# Substitutions in a minibinder against 8-oxo-dGTP diphosphatase

A glutamate on an exposed strand of 8-oxo-dGTP diphosphatase marked the binding site, offering both its backbone and its charged side chain to an 83-residue minibinder. All structures and outcomes were computed, so each change in binding is a prediction rather than a measurement.

Target sequence: MKRVHVAVAVIVNNEQEVLLSFRAANQHQGNLWEFPGGKVEVGETVQQALTRELLEELAVEVRSAEPLIEISHDYGDKTVLLDVWWSEDFSGEPHANEGQPWKWVPLHTLSDYEFPAANAPILEAINRRVGFVG

Starting binder sequence: MIDIGRELRREGYIIRLGEYDRETGKLPVTVEMPMGPFDVTIRLSVEVDEENRRLKLSKGARAYISDDERKELERLAFEALDQ

Backbone model:
């Protein structure tokens, strides 16, 4: 059984906007918006991977983060763990070091965006944390 | 670090008490539940007030843990700490 550990960042600014990046068409589940992050490498903690990925992809330095939610799914040929962390403590203005689109999105509009199915629990966790539970 | 190792089982989810850090007063708490085809674990942290024998929940933790559940978790946590 192949296991993949993915660090995922929910980066929220003082305007109650979250940072999203656009997944390239030539990648798995491409042409969708996603929360930034990437695979945890051998020898890294999830926090190290999250910091490295945000800096590499978007020039954002995450100074601190706290765990939010873990999502596990068995896709048959592999098991994927999304290890999702929340951060309001970061520096740098995002810019696409890898050419991918990015944007700040108001938290209350997240339901207007198309995400991979595995991200639905992330949206729920965000809503509960910020008090959008209806 | 003190391993509390206790859990509260409910219909459709499990709340687990993790390793208590007496130096910081923090106790990790997880809520495990399925959401569609996904296995989901919400990761929370609560403060332990040993003097008053209370668990203090943040606003975020109160979104997942009811007041009745908090009282039961307090009983379980302090039973473990009393051993």
């Amino acid at each position: 059984m192949k296991r993949v550990h993915v660090a995922v960042a929910v980066i929220v600014n003082n305007e109650q906007e979250v940072l999203l990046s656009f997944r390239a068409a030539n990648q798995h589940q491409g042409n969708l918006w996603e929360f930034p992050g990437g695979k945890v490498e051998v020898g890294e903690t999830v926090q190290q991977a999250l910091t490295r990925e945000l800096l590499e992809e978007l020039a954002v330095e995450v100074r601190s983060a706290e765990p939010l939610i873990e999502i596990s799914h068995d896709y048959g040929d592999k098991t994927v763990l999304l290890d999702v962390w929340w951060s309001e403590d970061f520096s740098g203005e995002p810019h696409a070091n890898e050419g991918q689109p990015w944007k700040w999105v108001p938290l209350h509009t997240l339901s207007d965006y198309e995400f991979p199915a595995a991200n639905a629990p992330i949206l729920e966790a965000i809503n509960r944390r910020v008090g959008f539970v209806g | 670090m003190i391993d509390i190792g206790r859990e509260l089982r409910r219909e459709g989810y499990i709340i687990r008490l993790g390793e208590y850090d007496r130096e910081t007063g923090k106790l990790p708490v997880t809520v495990e539940m399925p959401m569609g085809p996904f296995d989901v674990t919400i990761r929370l942290s609560v403060e332990v007030d040993e003097e008053n024998r209370r668990l203090k929940l943040s606003k975020g933790a109160r979104a997942y843990i009811s007041d009745d559940e908090r009282k039961e978790l307090e009983r379980l946590a302090f039973e473990a700490l009393d051993q």

That glutamate, Glu70, lay between Leu68 and Ser72, and all three formed backbone hydrogen bonds with the binder's fourth strand. Binder Phe38, Val40 and Ile42 covered a largely nonpolar patch that included target Ile69, Ile71, Ala117, Ala118 and Pro121, while the binder's first helix met target Arg128. Each round modified the best design so far, called the reference, and was compared with it.

Round 1. Binder Met35 to Gln, Pro37 to Ile and Arg43 to Ile together ranked far lower than the start. Met35, on the third strand, had rested on target Pro121, and loop residue Pro37 on target His73. Arg43, on the fourth strand, had formed salt bridges with target Glu70 and Asp83. Isoleucine cannot pair with these acids, but the variant could not be placed reliably, and no single substitution could be blamed.

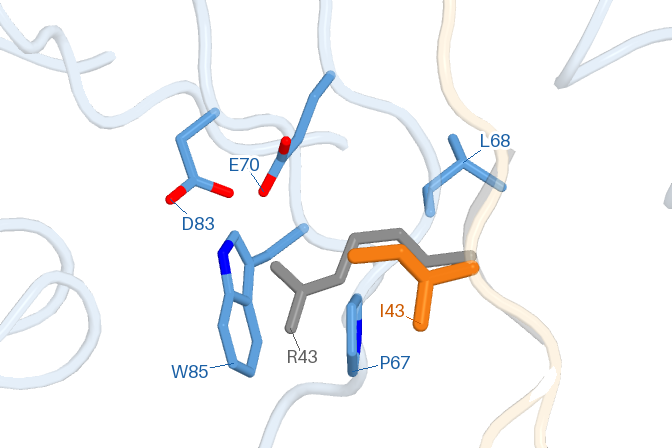
Binder Arg43 to Ile is overlaid on the earlier pose near target Glu70 and Asp83, with the old side chain gray, the new one orange and target residues blue. These views use one predicted model apiece and draw its polar contacts as dashes; a bond that most other predictions lack is treated as absent in the text.

Round 2. Tyr64 to His, in the binder's first helix, was predicted to bind worse. Both rings lay against target Arg128. The smaller imidazole may have offered a poorer surface for the arginine's flat, charged end.

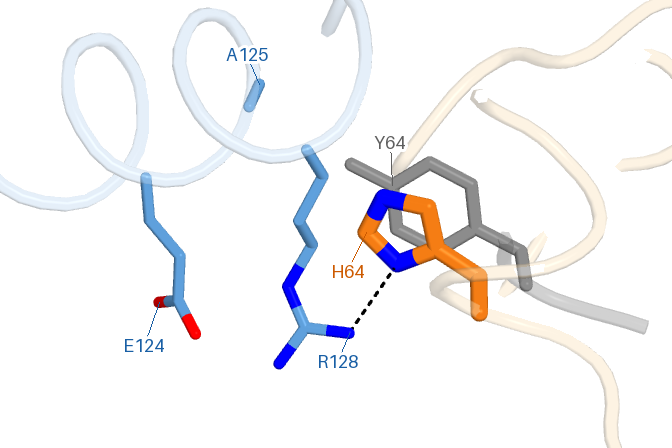
Binder Tyr64 to His is shown with target Glu124, Ala125 and Arg128.

Round 3. Asp39 to Asn, on the binder's fourth strand, left predicted binding about the same and was not kept. Either residue bonded to target Ser72 through the backbone, which probably explained why removing the charge mattered little.

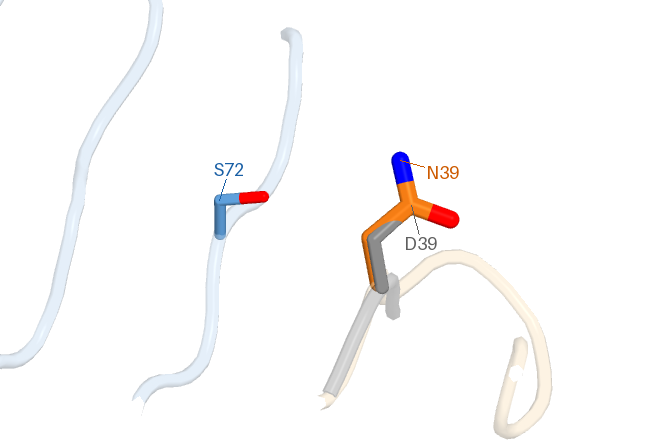
Binder Asp39 to Asn is shown beside target Ser72.

Round 4. Phe38 to Tyr, on the same strand, scored above the reference and was carried forward. The ring stayed against target Ile71, His73, Ala117 and Ala118, and gained a hydrogen bond to the Ala118 backbone. The hydroxyl thus appeared to add a polar anchor without disturbing the packing.

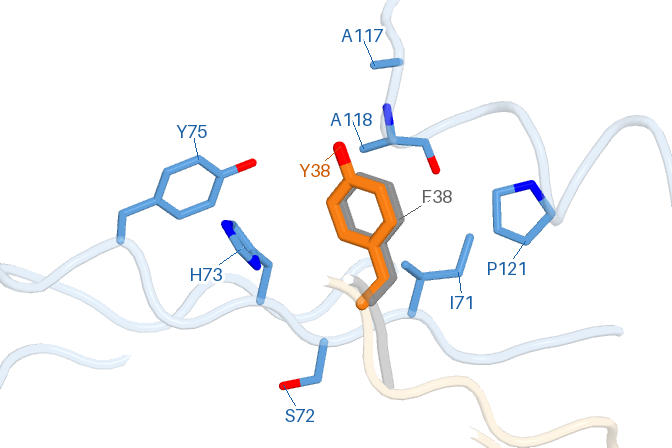
Binder Phe38 to Tyr appears among target Ile71, His73, Ala117 and Ala118.

Round 5. With binder Tyr64 to Ile, predicted binding was weaker. Isoleucine still touched target Arg128, but neighboring binder Ala63 lost its backbone hydrogen bond to that arginine. A branched aliphatic side chain may have positioned the arginine less well than tyrosine's ring did.

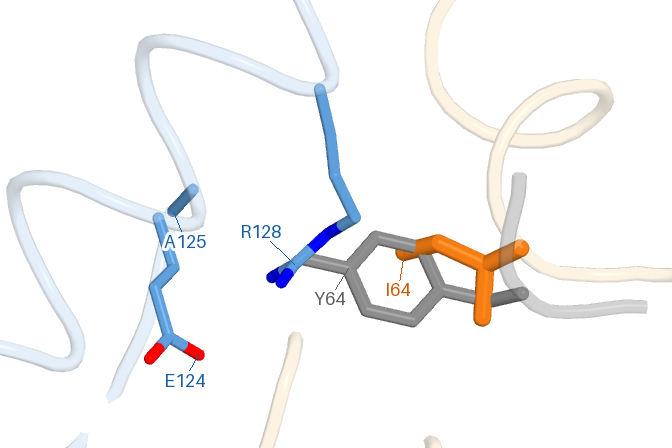
Binder Tyr64 to Ile is drawn with target Glu124, Ala125 and Arg128.

Round 6. Glu47 to Leu, farther along the binder's fourth strand, ranked lower. Neither residue made lasting contact with the target, so the interface contacts did not explain the loss.

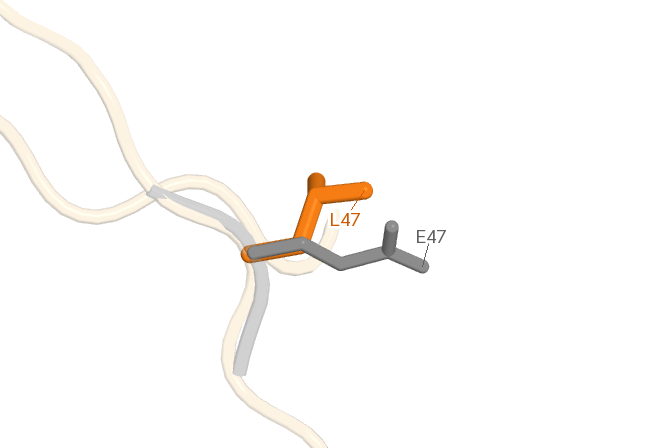
Binder Glu47 to Leu is shown with no target residue near enough to draw.

Round 7. Binder Asp39 to Gln with Tyr64 to Asp was predicted to bind far worse. The original residues had contacted target Ser72 and Arg128, respectively, whereas the variant had no dependable binding pose. Earlier rounds made the loss of tyrosine the likelier cause, although the two substitutions were not separated.

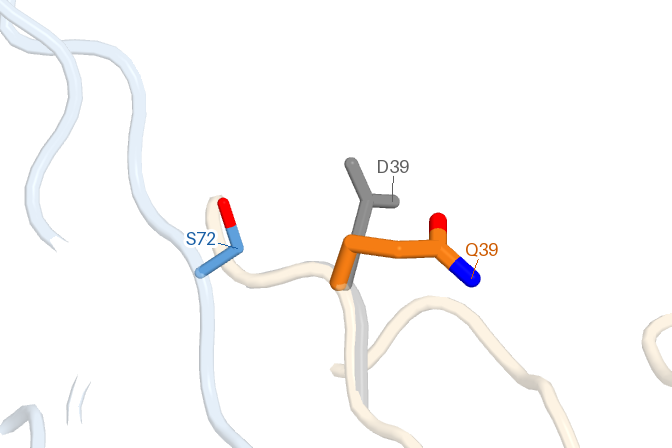
Binder Asp39 to Gln appears beside target Ser72.

Round 8. Binder Thr41 to Arg with Ala63 to Ser ranked higher, and the pair entered the reference. On the fourth strand, Arg41 kept the backbone bond to target Glu70 and added packing and a salt bridge with it, as suits a long, positive side chain facing an acid. In the first helix, Ser63 contacted target Arg128 just as alanine had. The new charge pair was a plausible source of the gain, but was not tested alone.

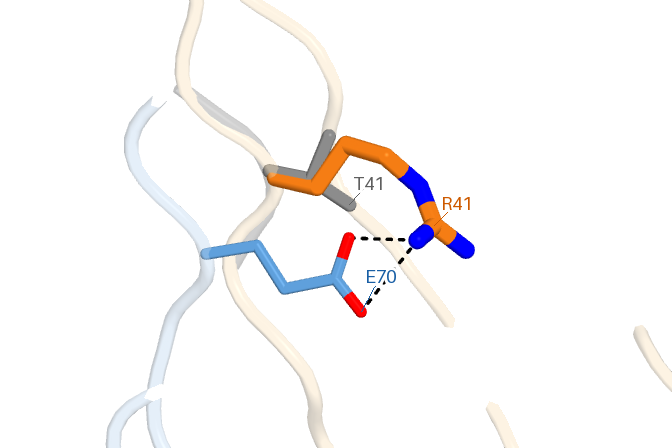
Binder Thr41 to Arg is shown with target Glu70.

Round 9. Predicted binding was much weaker after binder Val40 to Ile and Ser63 to Trp. On the fourth strand, Ile40 touched the same target residues as valine: Ile69, Ile71 and Pro121. Trp63 remained against target Arg128 but lost the backbone hydrogen bond to it. Extra bulk at either position may have disturbed a close fit.

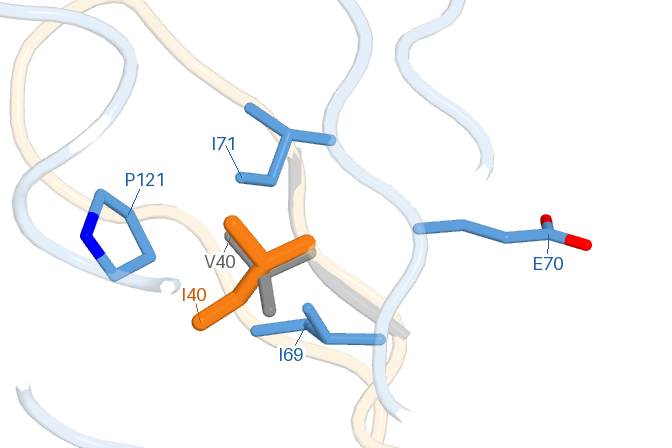
Binder Val40 to Ile is drawn among target Ile69, Ile71 and Pro121.

Round 10. Binder Pro37 to Asn with Asp39 to Arg scored far below the reference. Proline had packed against target His73 and formed a backbone hydrogen bond to it, whereas asparagine only grazed it. Arg39 kept its pairing with target Ser72 and even added a hydrogen bond. Proline's rigidity may have held the loop in place, though a cost from the arginine could not be excluded.

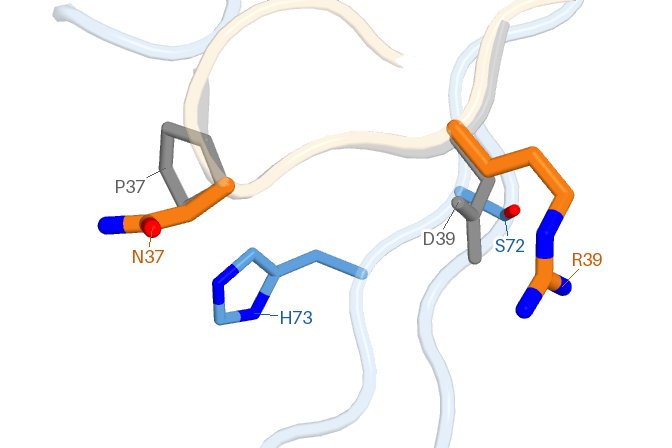
Binder Pro37 to Asn and Asp39 to Arg appear with target Ser72 and His73.

Round 11. Binder Pro34 to Lys, Met35 to Arg and Glu69 to Asp were together predicted to bind better, and all three were retained. Arg35 preserved methionine's contact with target Pro121 and added a salt bridge to target Glu124. This may have outweighed both its closeness to the positive target Arg128 and a lost contact between binder Val40 and target Ile71. Binder positions 34 (third strand) and 69 (second helix) had no persistent target contact before or after, but could have contributed indirectly.

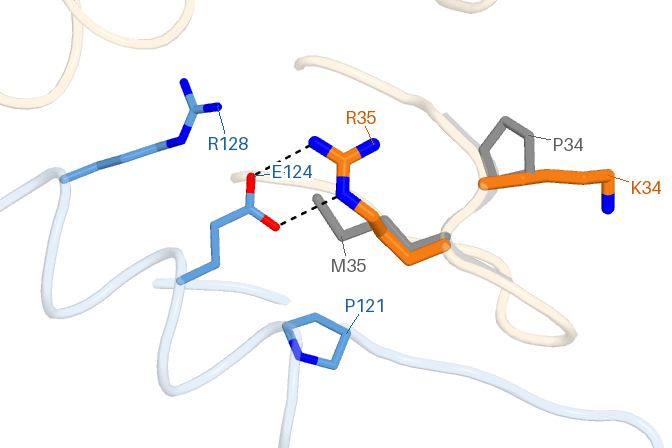
Binder Met35 to Arg and Pro34 to Lys are shown with target Pro121, Glu124 and Arg128.

Round 12. Binder Ile42 to Met with Tyr64 to Phe ranked far lower. On the fourth strand, Met42 still met target Ile69 and also reached Ala125, while Phe64 stayed against target Arg128. These contacts did not account for the drop, although losing isoleucine's branched shape or tyrosine's hydroxyl might have mattered.

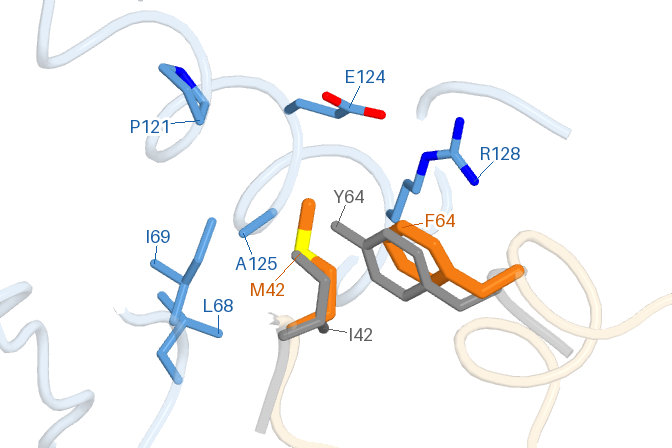
Binder Ile42 to Met and Tyr64 to Phe are drawn with target Ile69, Ala125 and Arg128.

Round 13. The combination of binder Asp39 to His, Lys59 to Arg and Tyr64 to Phe gave much weaker predicted binding. His39 retained the backbone bond to target Ser72. In the first helix, Lys59 had brushed target residues Arg128 through Gly131, whereas Arg59 made no stable contact. Phe64 touched target Ala125 as well as Arg128. Two large losses involving Phe64 suggested a role for the tyrosine hydroxyl, but neither isolated it.

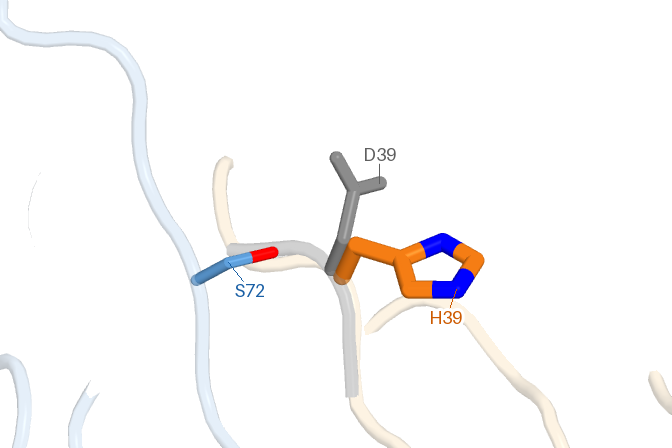
Binder Asp39 to His is shown beside target Ser72.

Round 14. Binder Asp39 to Glu scored about level with the reference and was not adopted. The backbone bond to target Ser72 persisted with the longer acid, again suggesting that this position contributed mainly through its main chain.

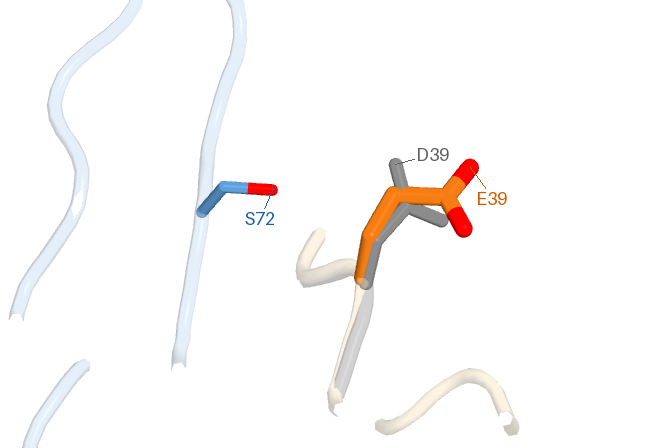
Binder Asp39 to Glu appears beside target Ser72.

Round 15. Binder Ile42 to Asp, Arg43 to Leu and Tyr64 to Met together ranked lower. Asp42 stayed on target Ile69 and gained a salt bridge to target Arg128, which Met64 also touched. Leu43 kept the backbone bond to target Leu68 and packed more widely along that strand, but gave up the salt bridges to Glu70 and Asp83. Binder Arg35 also lost contact with target Pro121, as did binder Ser63 with target Arg128. The new contacts apparently did not repay these losses.

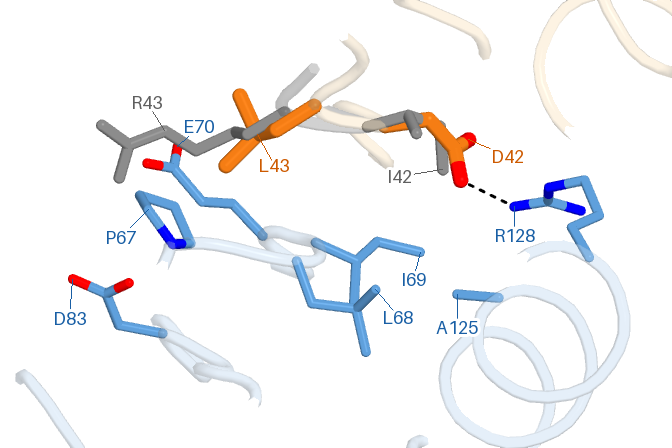
Binder Arg43 to Leu and Ile42 to Asp are shown with target Ile69, Glu70, Asp83 and Arg128.

Round 16. Binder Lys34 to Glu, Arg35 to Glu and Arg41 to Thr were jointly predicted to bind far worse. Position 34 still had no steady partner on the target. Glu35 lost the packing on target Pro121 and put a negative charge beside target Glu124, where a salt bridge had been. Thr41 kept only the backbone bond to target Glu70. Removing two charge pairs and adding a repulsion probably explained the drop.

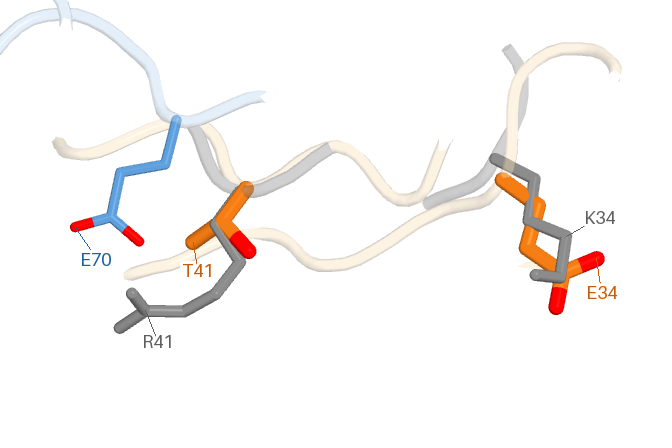
Binder Arg41 to Thr and Lys34 to Glu are drawn with target Glu70.

The best design was the reference from round 11, which ranked far higher than the start. It carried Pro34 to Lys, Met35 to Arg, Phe38 to Tyr, Thr41 to Arg, Ala63 to Ser and Glu69 to Asp.

Final binder sequence: MIDIGRELRREGYIIRLGEYDRETGKLPVTVEMKRGPYDVRIRLSVEVDEENRRLKLSKGARSYISDDDRKELERLAFEALDQ

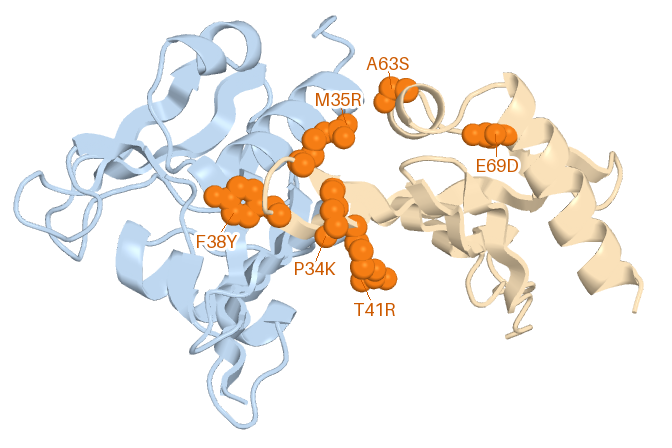
The final complex is shown with the target pale blue, the binder pale orange and the side chains that differ from the start as orange spheres.

Overall, the predictions favored a binder strand whose positions 39, 41 and 43 paired with the backbone of target Ser72, Glu70 and Leu68. The clearest side-chain gain was binder Tyr38, which combined ring packing with a hydrogen bond, while binder Val40 and Ile42 covered target Ile69. The favored design met the target's acids with arginines, at binder position 35 for Glu124, 41 for Glu70, and 43 for Glu70 and Asp83, although none was tested alone. It also kept binder Pro37 against target His73, and a small residue at 63 beside Tyr64 against target Arg128. Binder position 39 accepted Asp, Asn or Glu.

The predictions disfavored replacing binder Tyr64 or putting leucine in place of binder Glu47. Less certainly, because the evidence came from combined substitutions, they also disfavored removing the binder's interface arginines or Pro37, adding bulk at its positions 40 and 63, replacing its Ile42, and placing an acid next to target Glu124.